# Antibody mutations against a HigA family antidote protein

The target was a bacterial HigA family addiction module antidote protein: MNLLDYLNWLDANREAFPVKRATKPIPKHPGRVLREEFIDKLGMSQSDLARKLDCRFAKINEILNEKRAITPEFAIQLEALLGLPAETWVSLQAEYDLWRARQRAAG

The starting antibody Fv, with heavy (HC) and light (LC) chains each numbered sequentially, was: VH: EVQLVESGGGLVQPGGSLRLSCAASGFTLSSYWTHWVRQAPGKGLEWVASISPILDTISYADSVKGRFTISADTSKNTAYLQMNSLRAEDTAVYYCARDGKIVYDPSSGTLSRYIDYWGQGTLVTVSS VL: DIQMTQSPSSLSASVGDRVTITCRASQSISNYLAWYQQKPGKAPKLLIYSASSLQSGVPSRFSGSRSGTDFTLTISSLQPEDFATYYCQQDRTKRLTFGQGTKVEIK

Modelled complex:
């Protein structure tokens, strides 16, 4: 016997079986990492960065405002200039894109 | 092998000048941050100045700003510390050091850099 | 600037003892902390980076931990070669700061 007794037991023992759920942090867009860890921390200017990367100011600005993705080709340029591996830049972008796709699917 | 070799230390009178050199081998100095860190006799470590040649970025400790100039000559793979208006409190062993390792921590979303190589140091004595 | 307050200034311990050195930051520095060992007449050597990560070639008796703005270096079983001065260093900003050091003397 019986389903009701079993359900009451589960309810009464809920605290004996804690499920630890990690709050999933919102992944940082790689442009935010670029802004916080290089621009702000080191006092770099966006125009100097654009010049050193041989790209338009608008591209840097859009990346820093999280409006433009970092491509693998650009990640290689960032590695050469800043020292953080291209694989890290690409992984940051992929984690962010996946999080965004999941947000859209959830509704 | 990664090596950093300081030179140019010595005895100098207050108000005098010295230029320290940090010769790098086994890596391209311009691609890394170079720091000068000093240690007065019997005292702790004190950061002095930093340069990244590729990023065109320099910073100084308040205690030396206006008196010391950090620079690099990429063709010689060497960093320099020009020390002017020297004072008795500048007496120390001066180390150059490379900040070369960047580590990303995905759990905190932060980067860290840390000094992975130090030179042997060069002694600067400022005394009458 | 971020002040790093290290304690104790010195300590004496026997071979085999567990030794704990603490470092407190004047503000949050996340995991941006390194520990260095310096032996008399030598340059400092990196032990721990990112608060708790062990540098390659460093014995496993060394460990680091963080609780808020308090950081701890632990030597689980002190050895004769661990006689040295230990420094913490923050890397949160481009203006590096070190703790004042802790001298460890072997009884």
């Amino acid at each position: 016997m019986n389903l009701l007794d079993y359900l009451n037991w589960l309810d009464a023992n809920r605290e004996a079986f804690p499920v630890k759920r990690a709050t999933k942090p919102i992944p940082k867009h790689p442009g935010r990492v670029l802004r916080e860890e290089f621009i702000d921390k080191l006092g770099m200017s966006q125009s100097d960065l654009a010049r050193k990367l041989d790209c338009r100011f608008a591209k840097i600005n859009e990346i820093l405002n999280e409006k433009r993705a970092i491509t693998p080709e650009f990640a290689i340029q960032l590695e050469a200039l800043l020292g953080l591996p291209a694989e890290t830049w690409v992984s940051l972008q992929a984690e962010y894109d996946l999080w965004r796709a999941r947000q859209r699917a959830a509704g | 092998e990664v090596q950093l070799v300081e030179s140019g230390g010595g005895l100098v009178q207050p108000g005098g000048s010295l230029r320290l050199s940090c010769a790098a081998s086994g890596f391209t100095l311009s691609s890394y941050w170079t720091h000068w860190v000093r240690q007065a006799p019997g005292k702790g470590l004190e950061w002095v100045a930093s340069i990244s040649p590729i990023l065109d970025t320099i910073s100084y400790a308040d205690s030396v700003k206006g008196r010391f100039t950090i620079s690099a000559d990429t063709s010689k793979n060497t960093a320099y510390l020009q020390m002017n208006s020297l004072r008795a409190e500048d007496t120390a062993v001066y180390y150059c050091a490379r900040d070369g390792k960047i580590v990303y921590d995905p759990s905190s979303g932060t980067l860290s850099r840390y000094i992975d190589y130090w030179g042997q140091g060069t002694l600067v004595t400022v005394s009458s | 600037d971020i002040q790093m307050t290290q304690s104790p200034s010195s300590l004496s311990a026997s071979v085999g003892d567990r030794v704990t050195i603490t470092c407190r930051a004047s503000q949050s520095i996340s995991n941006y902390l390194a520990w260095y060992q310096q032996k008399p007449g030598k340059a400092p050597k990196l032990l721990i980076y990112s608060a708790s990560s062990l540098q390659s070639g460093v014995p496993s008796r060394f460990s680091g931990s963080r609780s808020g703005t308090d950081f701890t270096l632990t030597i689980s079983s002190l050895q004769p070669e661990d006689f040295a001065t230990y420094y913490c260093q923050q890397d949160r900003t481009k203006r590096l700061t070190f703790g004042q050091g802790t001298k460890v003397e072997i009884k």

All structures and binding effects here are model predictions, not experimental findings.

## HC Leu55 to Phe

HC Leu55, in CDR-H2, rested against the target's Met44 and Leu81. Think of the mutation to Phe as a predicted downgrade to binding.

The ring lay against the target's Phe38, Leu42 and Met44, and the antibody shifted. HC Ser31 gained contacts, but HC Trp33, HC Asp56 and LC Tyr32 lost theirs, suggesting that accommodating the ring cost more than it returned. The starting design remained the running best.

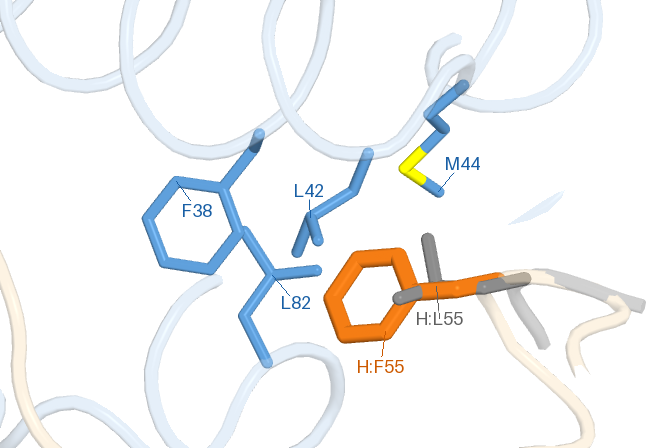
HC Leu55 to Phe near Phe38, Leu42 and Met44, with the old side chain gray, the new one orange and target residues blue. In every panel, a dashed line is a polar contact in that particular model; some don't hold up in repeat predictions, and the text doesn't count them.

## HC Leu111 to Val

HC Leu111, in CDR-H3, sat against the target's Val33, Glu37, Phe38 and Leu84. The thing to know about the mutation to Val is that it strengthened the predicted interaction.

Val gave up Val33 but kept the other contacts, and its backbone formed hydrogen bonds to the target's Glu37 and Lys41. The shorter side chain probably let the loop settle closer. This mutant became the running best.

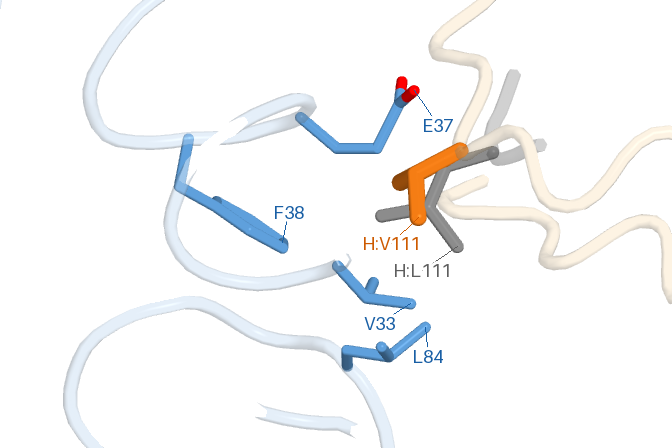
HC Leu111 to Val beside the target's Val33, Glu37, Phe38 and Leu84.

## HC Asp56 to Trp

HC Asp56 formed a salt bridge with the target's Lys52. For the Trp mutant, the modelled interface bound far worse.

No reliable binding arrangement emerged. Replacing a small acid with a bulky neutral ring removed the charge pairing and may also have crowded the site. The running best stood.

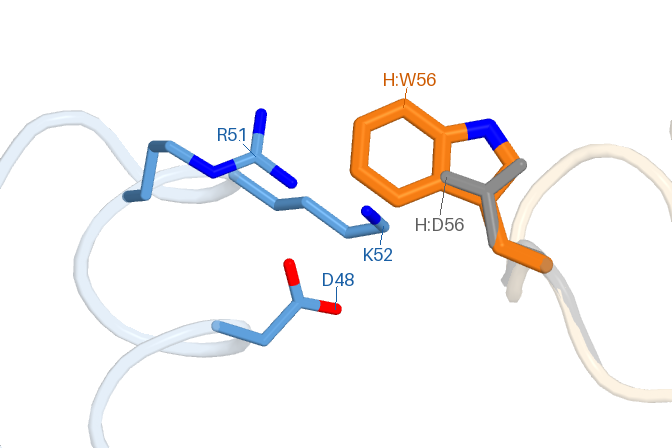
HC Asp56 to Trp, overlaid on the earlier pose near the target's Asp48, Arg51 and Lys52.

## HC Val111 to Arg

HC Val111 touched the target's Glu37, Phe38 and Leu84, with backbone bonds to Glu37 and Lys41. With Arg in its place, the antibody was expected to bind far worse.

The mutant could not be placed with confidence. Despite the nearby Glu37, a long, charged side chain probably suited this snug, largely nonpolar spot poorly. Val stayed.

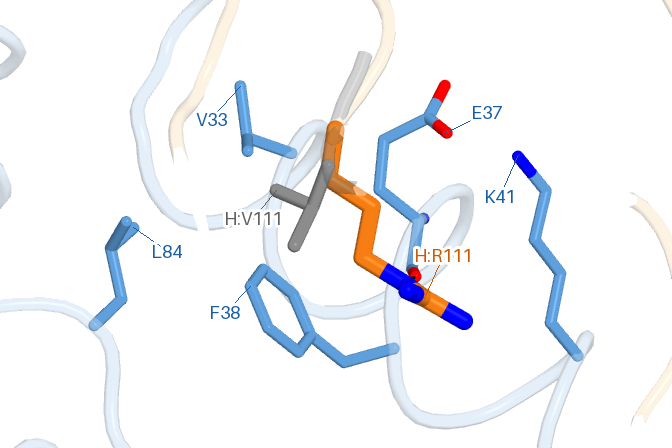
HC Val111 to Arg among the target's Val33, Glu37, Phe38, Lys41 and Leu84.

## HC Leu55 to Gln

In the running best, HC Leu55 leaned on the target's Leu81. The predicted effect of Gln was a decrease in binding.

Gln found no lasting partner. HC Ile54 moved from the target's Leu81 to Lys52, and HC Asp56 lost its salt bridge and approached the like-charged Asp48, although HC Thr57 gained a hydrogen bond. Leu's nonpolar fit had probably helped position the loop, and it was retained.

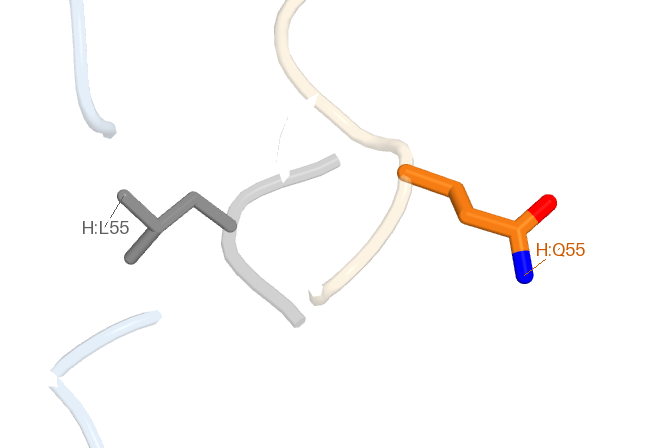
HC Leu55 to Gln, with no target residue close enough to draw.

## HC Trp33 to Tyr

HC Trp33, in CDR-H1, lay against the target's Leu42. Think of the mutation to Tyr as roughly neutral for predicted binding.

Tyr made the same contact, so either aromatic ring seemed sufficient. The running best kept Trp.

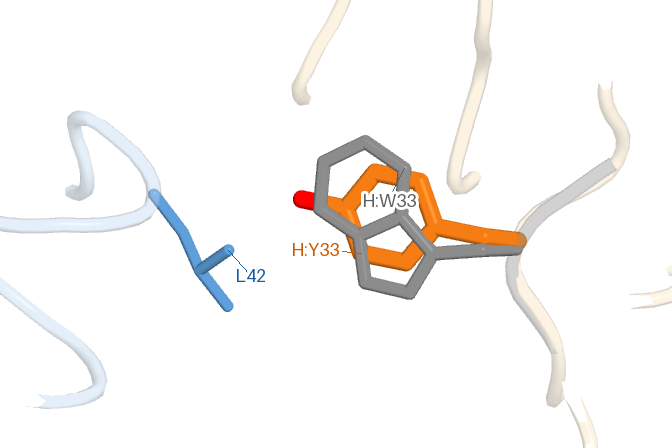
HC Trp33 to Tyr beside the target's Leu42.

## HC Leu55 to Asn and HC Tyr104 to Asp

HC Leu55 touched the target's Leu81, while HC Tyr104, in CDR-H3, covered Val33, Thr88 and Leu92. Together, Asn and Asp greatly weakened the predicted interaction.

The model gave no dependable structure for the complex. Both mutations put small polar groups against mostly nonpolar surfaces, a likely cause, though their shares could not be separated. Neither was kept.

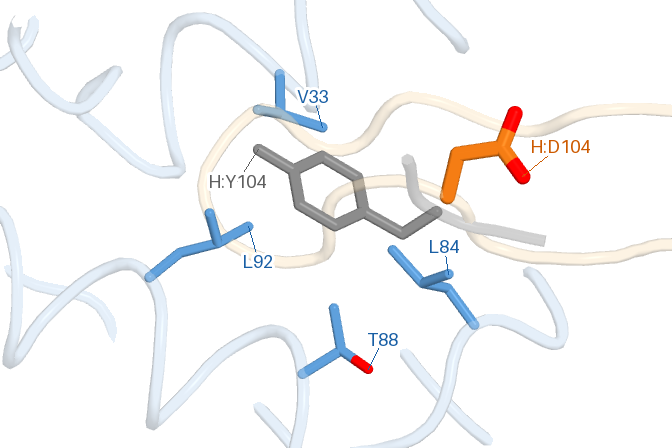
HC Tyr104 to Asp, overlaid on the earlier pose near the target's Val33, Leu84, Thr88 and Leu92.

## HC Tyr104 to Ser

HC Tyr104 still spanned the target's Val33, Thr88 and Leu92. For the Ser mutant, predicted binding was far worse.

Again the antibody's placement was uncertain. Ser offered a hydroxyl but no ring, which suggested that the ring's broad contact was what mattered. The running best was unchanged.

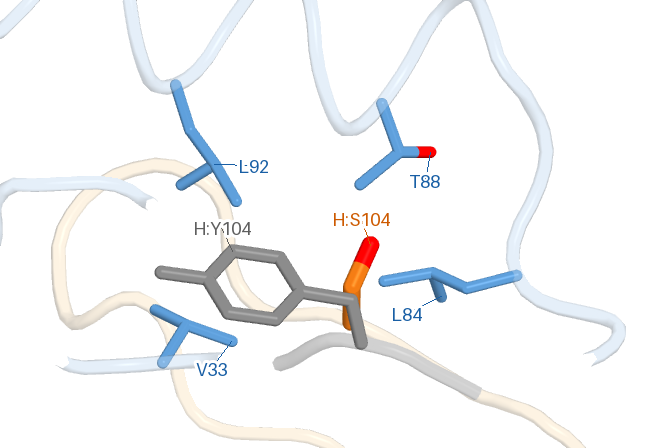
HC Tyr104 to Ser near the target's Val33, Leu84, Thr88 and Leu92.

## LC Thr93 to Lys

LC Thr93, in CDR-L3, only grazed the target's Lys41. With Lys there, the antibody was expected to bind about equally well.

The contact stayed marginal. LC Asp91 lost a salt bridge to the target's Lys41, while HC Thr110 gained contact with Glu37 and HC Arg113 bonded to the Leu82 backbone. These changes may have offset each other. Thr stayed.

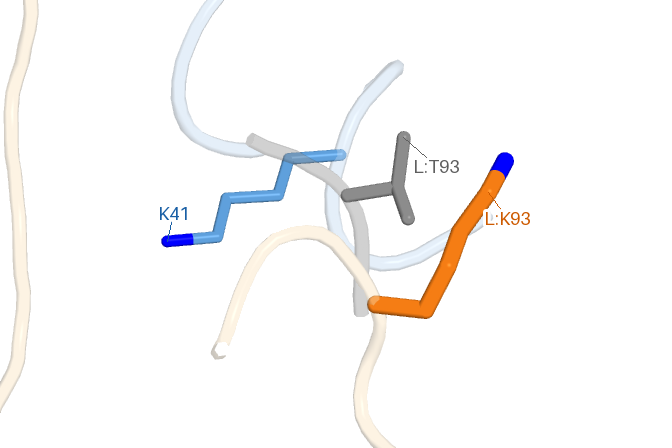
LC Thr93 to Lys near the target's Lys41.

## HC Arg113 to Leu

HC Arg113, in CDR-H3, sat close to the target's Lys41, another positive charge. The predicted change on mutating it to Leu was a drop in binding.

Leu made no consistent contact, and HC Val111 lost the target's Leu84 while HC Ile102 gained Phe38. The contacts did not clearly explain why removing an apparent repulsion hurt. Arg was retained.

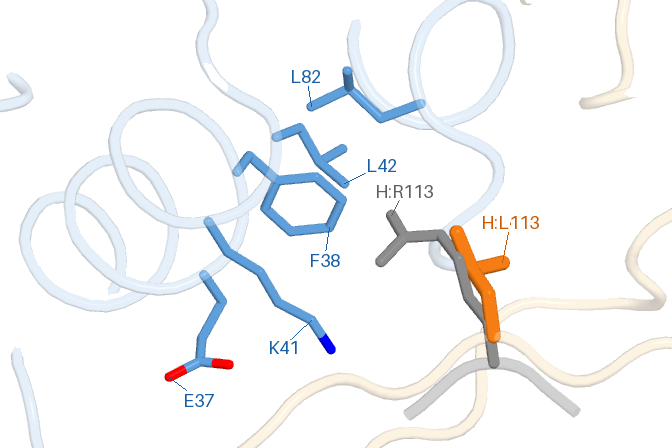
HC Arg113 to Leu near the target's Glu37, Phe38, Lys41, Leu42 and Leu82.

## HC Val111 to Tyr

HC Val111 nestled against the target's Glu37, Phe38 and Leu84, its backbone bonded to Glu37 and Lys41. Think of Tyr here as a large predicted downgrade.

No trustworthy pose was found. With Val ahead of Leu, and both Arg and Tyr far behind, limited room was the simplest explanation. Val remained in the running best.

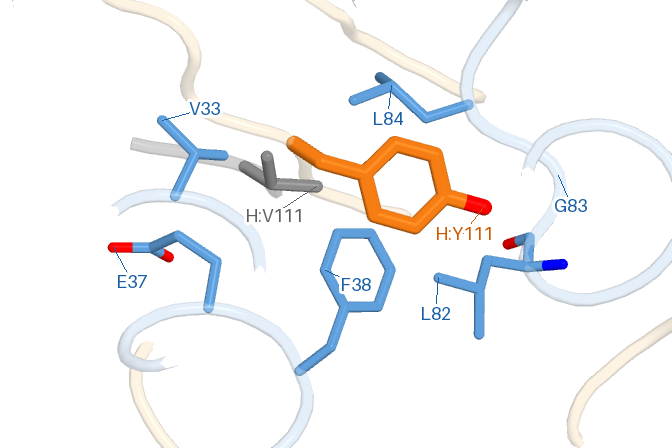
HC Val111 to Tyr, overlaid on the earlier pose near the target's Val33, Glu37, Phe38 and Leu84.

## HC Tyr104 to Phe and LC Lys94 to Arg

HC Tyr104 covered the target's Val33, Thr88 and Leu92, and LC Lys94 touched Leu42 and hydrogen-bonded to its backbone. The thing to know about Phe and Arg together is that they strengthened the predicted interaction.

Phe kept the ring's contacts and added the target's Leu84. LC Arg94 stayed against Leu42 without the hydrogen bond, and HC Arg113 also reached Leu42. Better nonpolar packing was a plausible reason, but neither mutation was tested alone. Both entered the running best.

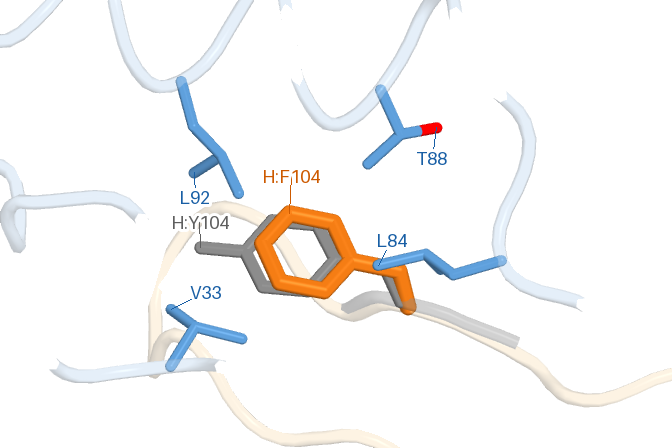
HC Tyr104 to Phe against the target's Val33, Leu84, Thr88 and Leu92.

## HC Ile102 to Lys and LC Arg92 to Lys

HC Ile102 pressed on the target's Phe38, Gly83 and Leu84, while LC Arg92 just brushed Lys41. For this double mutant, the modelled interface bound worse.

HC Lys102 lost Phe38, and LC Lys92 remained peripheral. HC Val111 lost its bond to Lys41 and HC Arg113 left Leu42, though LC Arg94 gained a bond to Leu42's backbone. A charge on the nonpolar patch may have been responsible, but the pair left that unproven. Both were dropped.

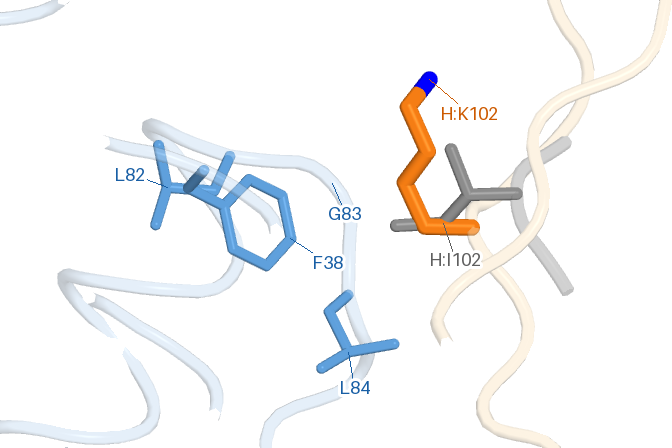
HC Ile102 to Lys near the target's Phe38, Leu82, Gly83 and Leu84.

## HC Leu55 to Ile

HC Leu55 again rested on the target's Leu81. With Ile substituted, the antibody was expected to bind worse.

Ile touched the target's Leu42 and Met44 instead, and HC Phe104 lost Val33. Like Phe and Gln, it missed Leu81, suggesting that Leu's shape mattered as well as its hydrophobicity. Leu stayed.

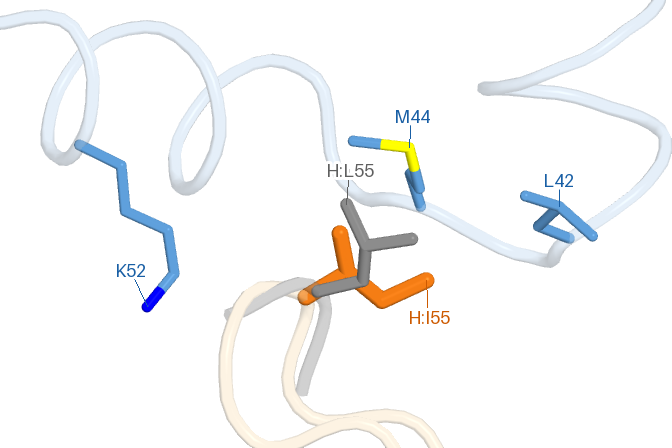
HC Leu55 to Ile near the target's Leu42, Met44 and Lys52.

## HC Gly109 to Tyr

HC Gly109, in CDR-H3, lightly skimmed the target's Lys28, Val33 and Glu37. The predicted effect of Tyr was an increase in binding.

Tyr lay against the target's Pro27, Lys28, Val33 and Leu92 and hydrogen-bonded to the Lys28 backbone, while HC Phe104 gave up Val33. The ring probably covered surface that Gly had left unused. This mutant became the running best.

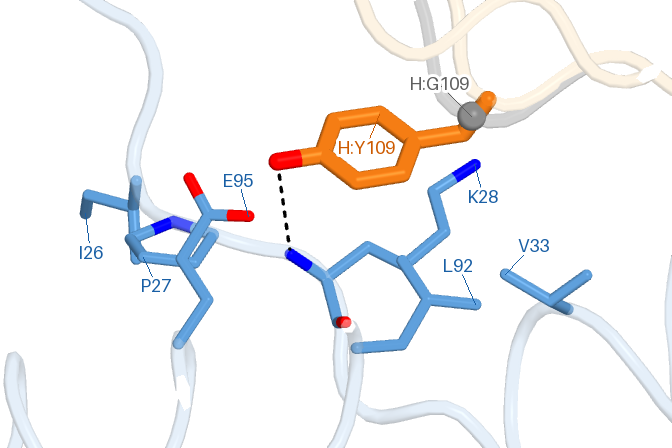
HC Gly109 to Tyr near the target's Pro27, Lys28, Val33 and Leu92.

## The overall best design

The best design carried HC Leu111 to Val, HC Tyr104 to Phe, HC Gly109 to Tyr and LC Lys94 to Arg. It was predicted to bind far better than the start, with a confidently modelled interface.

Its sequence was: VH: EVQLVESGGGLVQPGGSLRLSCAASGFTLSSYWTHWVRQAPGKGLEWVASISPILDTISYADSVKGRFTISADTSKNTAYLQMNSLRAEDTAVYYCARDGKIVFDPSSYTVSRYIDYWGQGTLVTVSS VL: DIQMTQSPSSLSASVGDRVTITCRASQSISNYLAWYQQKPGKAPKLLIYSASSLQSGVPSRFSGSRSGTDFTLTISSLQPEDFATYYCQQDRTRRLTFGQGTKVEIK

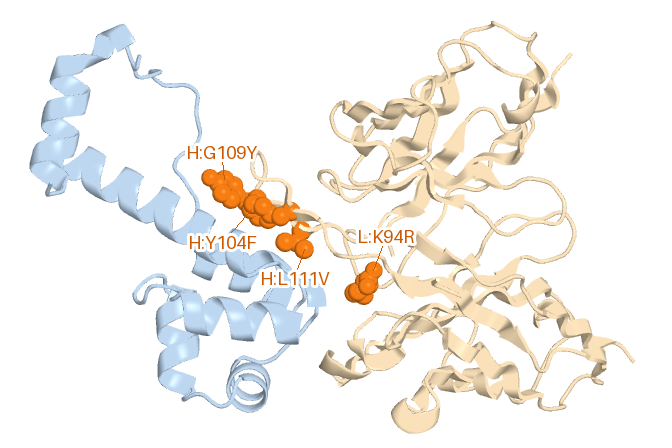
The final complex, with the target pale blue, the antibody pale orange and the mutated side chains as orange spheres.

## What this target wants from a binder

The predictions favored nonpolar CDR-H3 side chains sized to their sites: Ile at HC 102 against the target's Phe38, Gly83 and Leu84; an aromatic ring at HC 104 over Leu84, Thr88 and Leu92; and Tyr at HC 109 reaching Pro27, Lys28 and Val33. HC 111 did best with compact Val, its backbone bonded to the target's Glu37 and Lys41.

Around that core, they favored Leu at HC 55 against the target's Leu81, Asp at HC 56 paired with Lys52, Trp or Tyr at HC 33 on Leu42, and Arg over Leu at HC 113. LC Tyr32, Asp91 and Arg94 contacted the target's Glu37, Lys41 and Leu42, respectively.

The predictions argued against large side chains at HC 111, small polar ones at HC 104, Trp at HC 56 and even the conservative Ile at HC 55.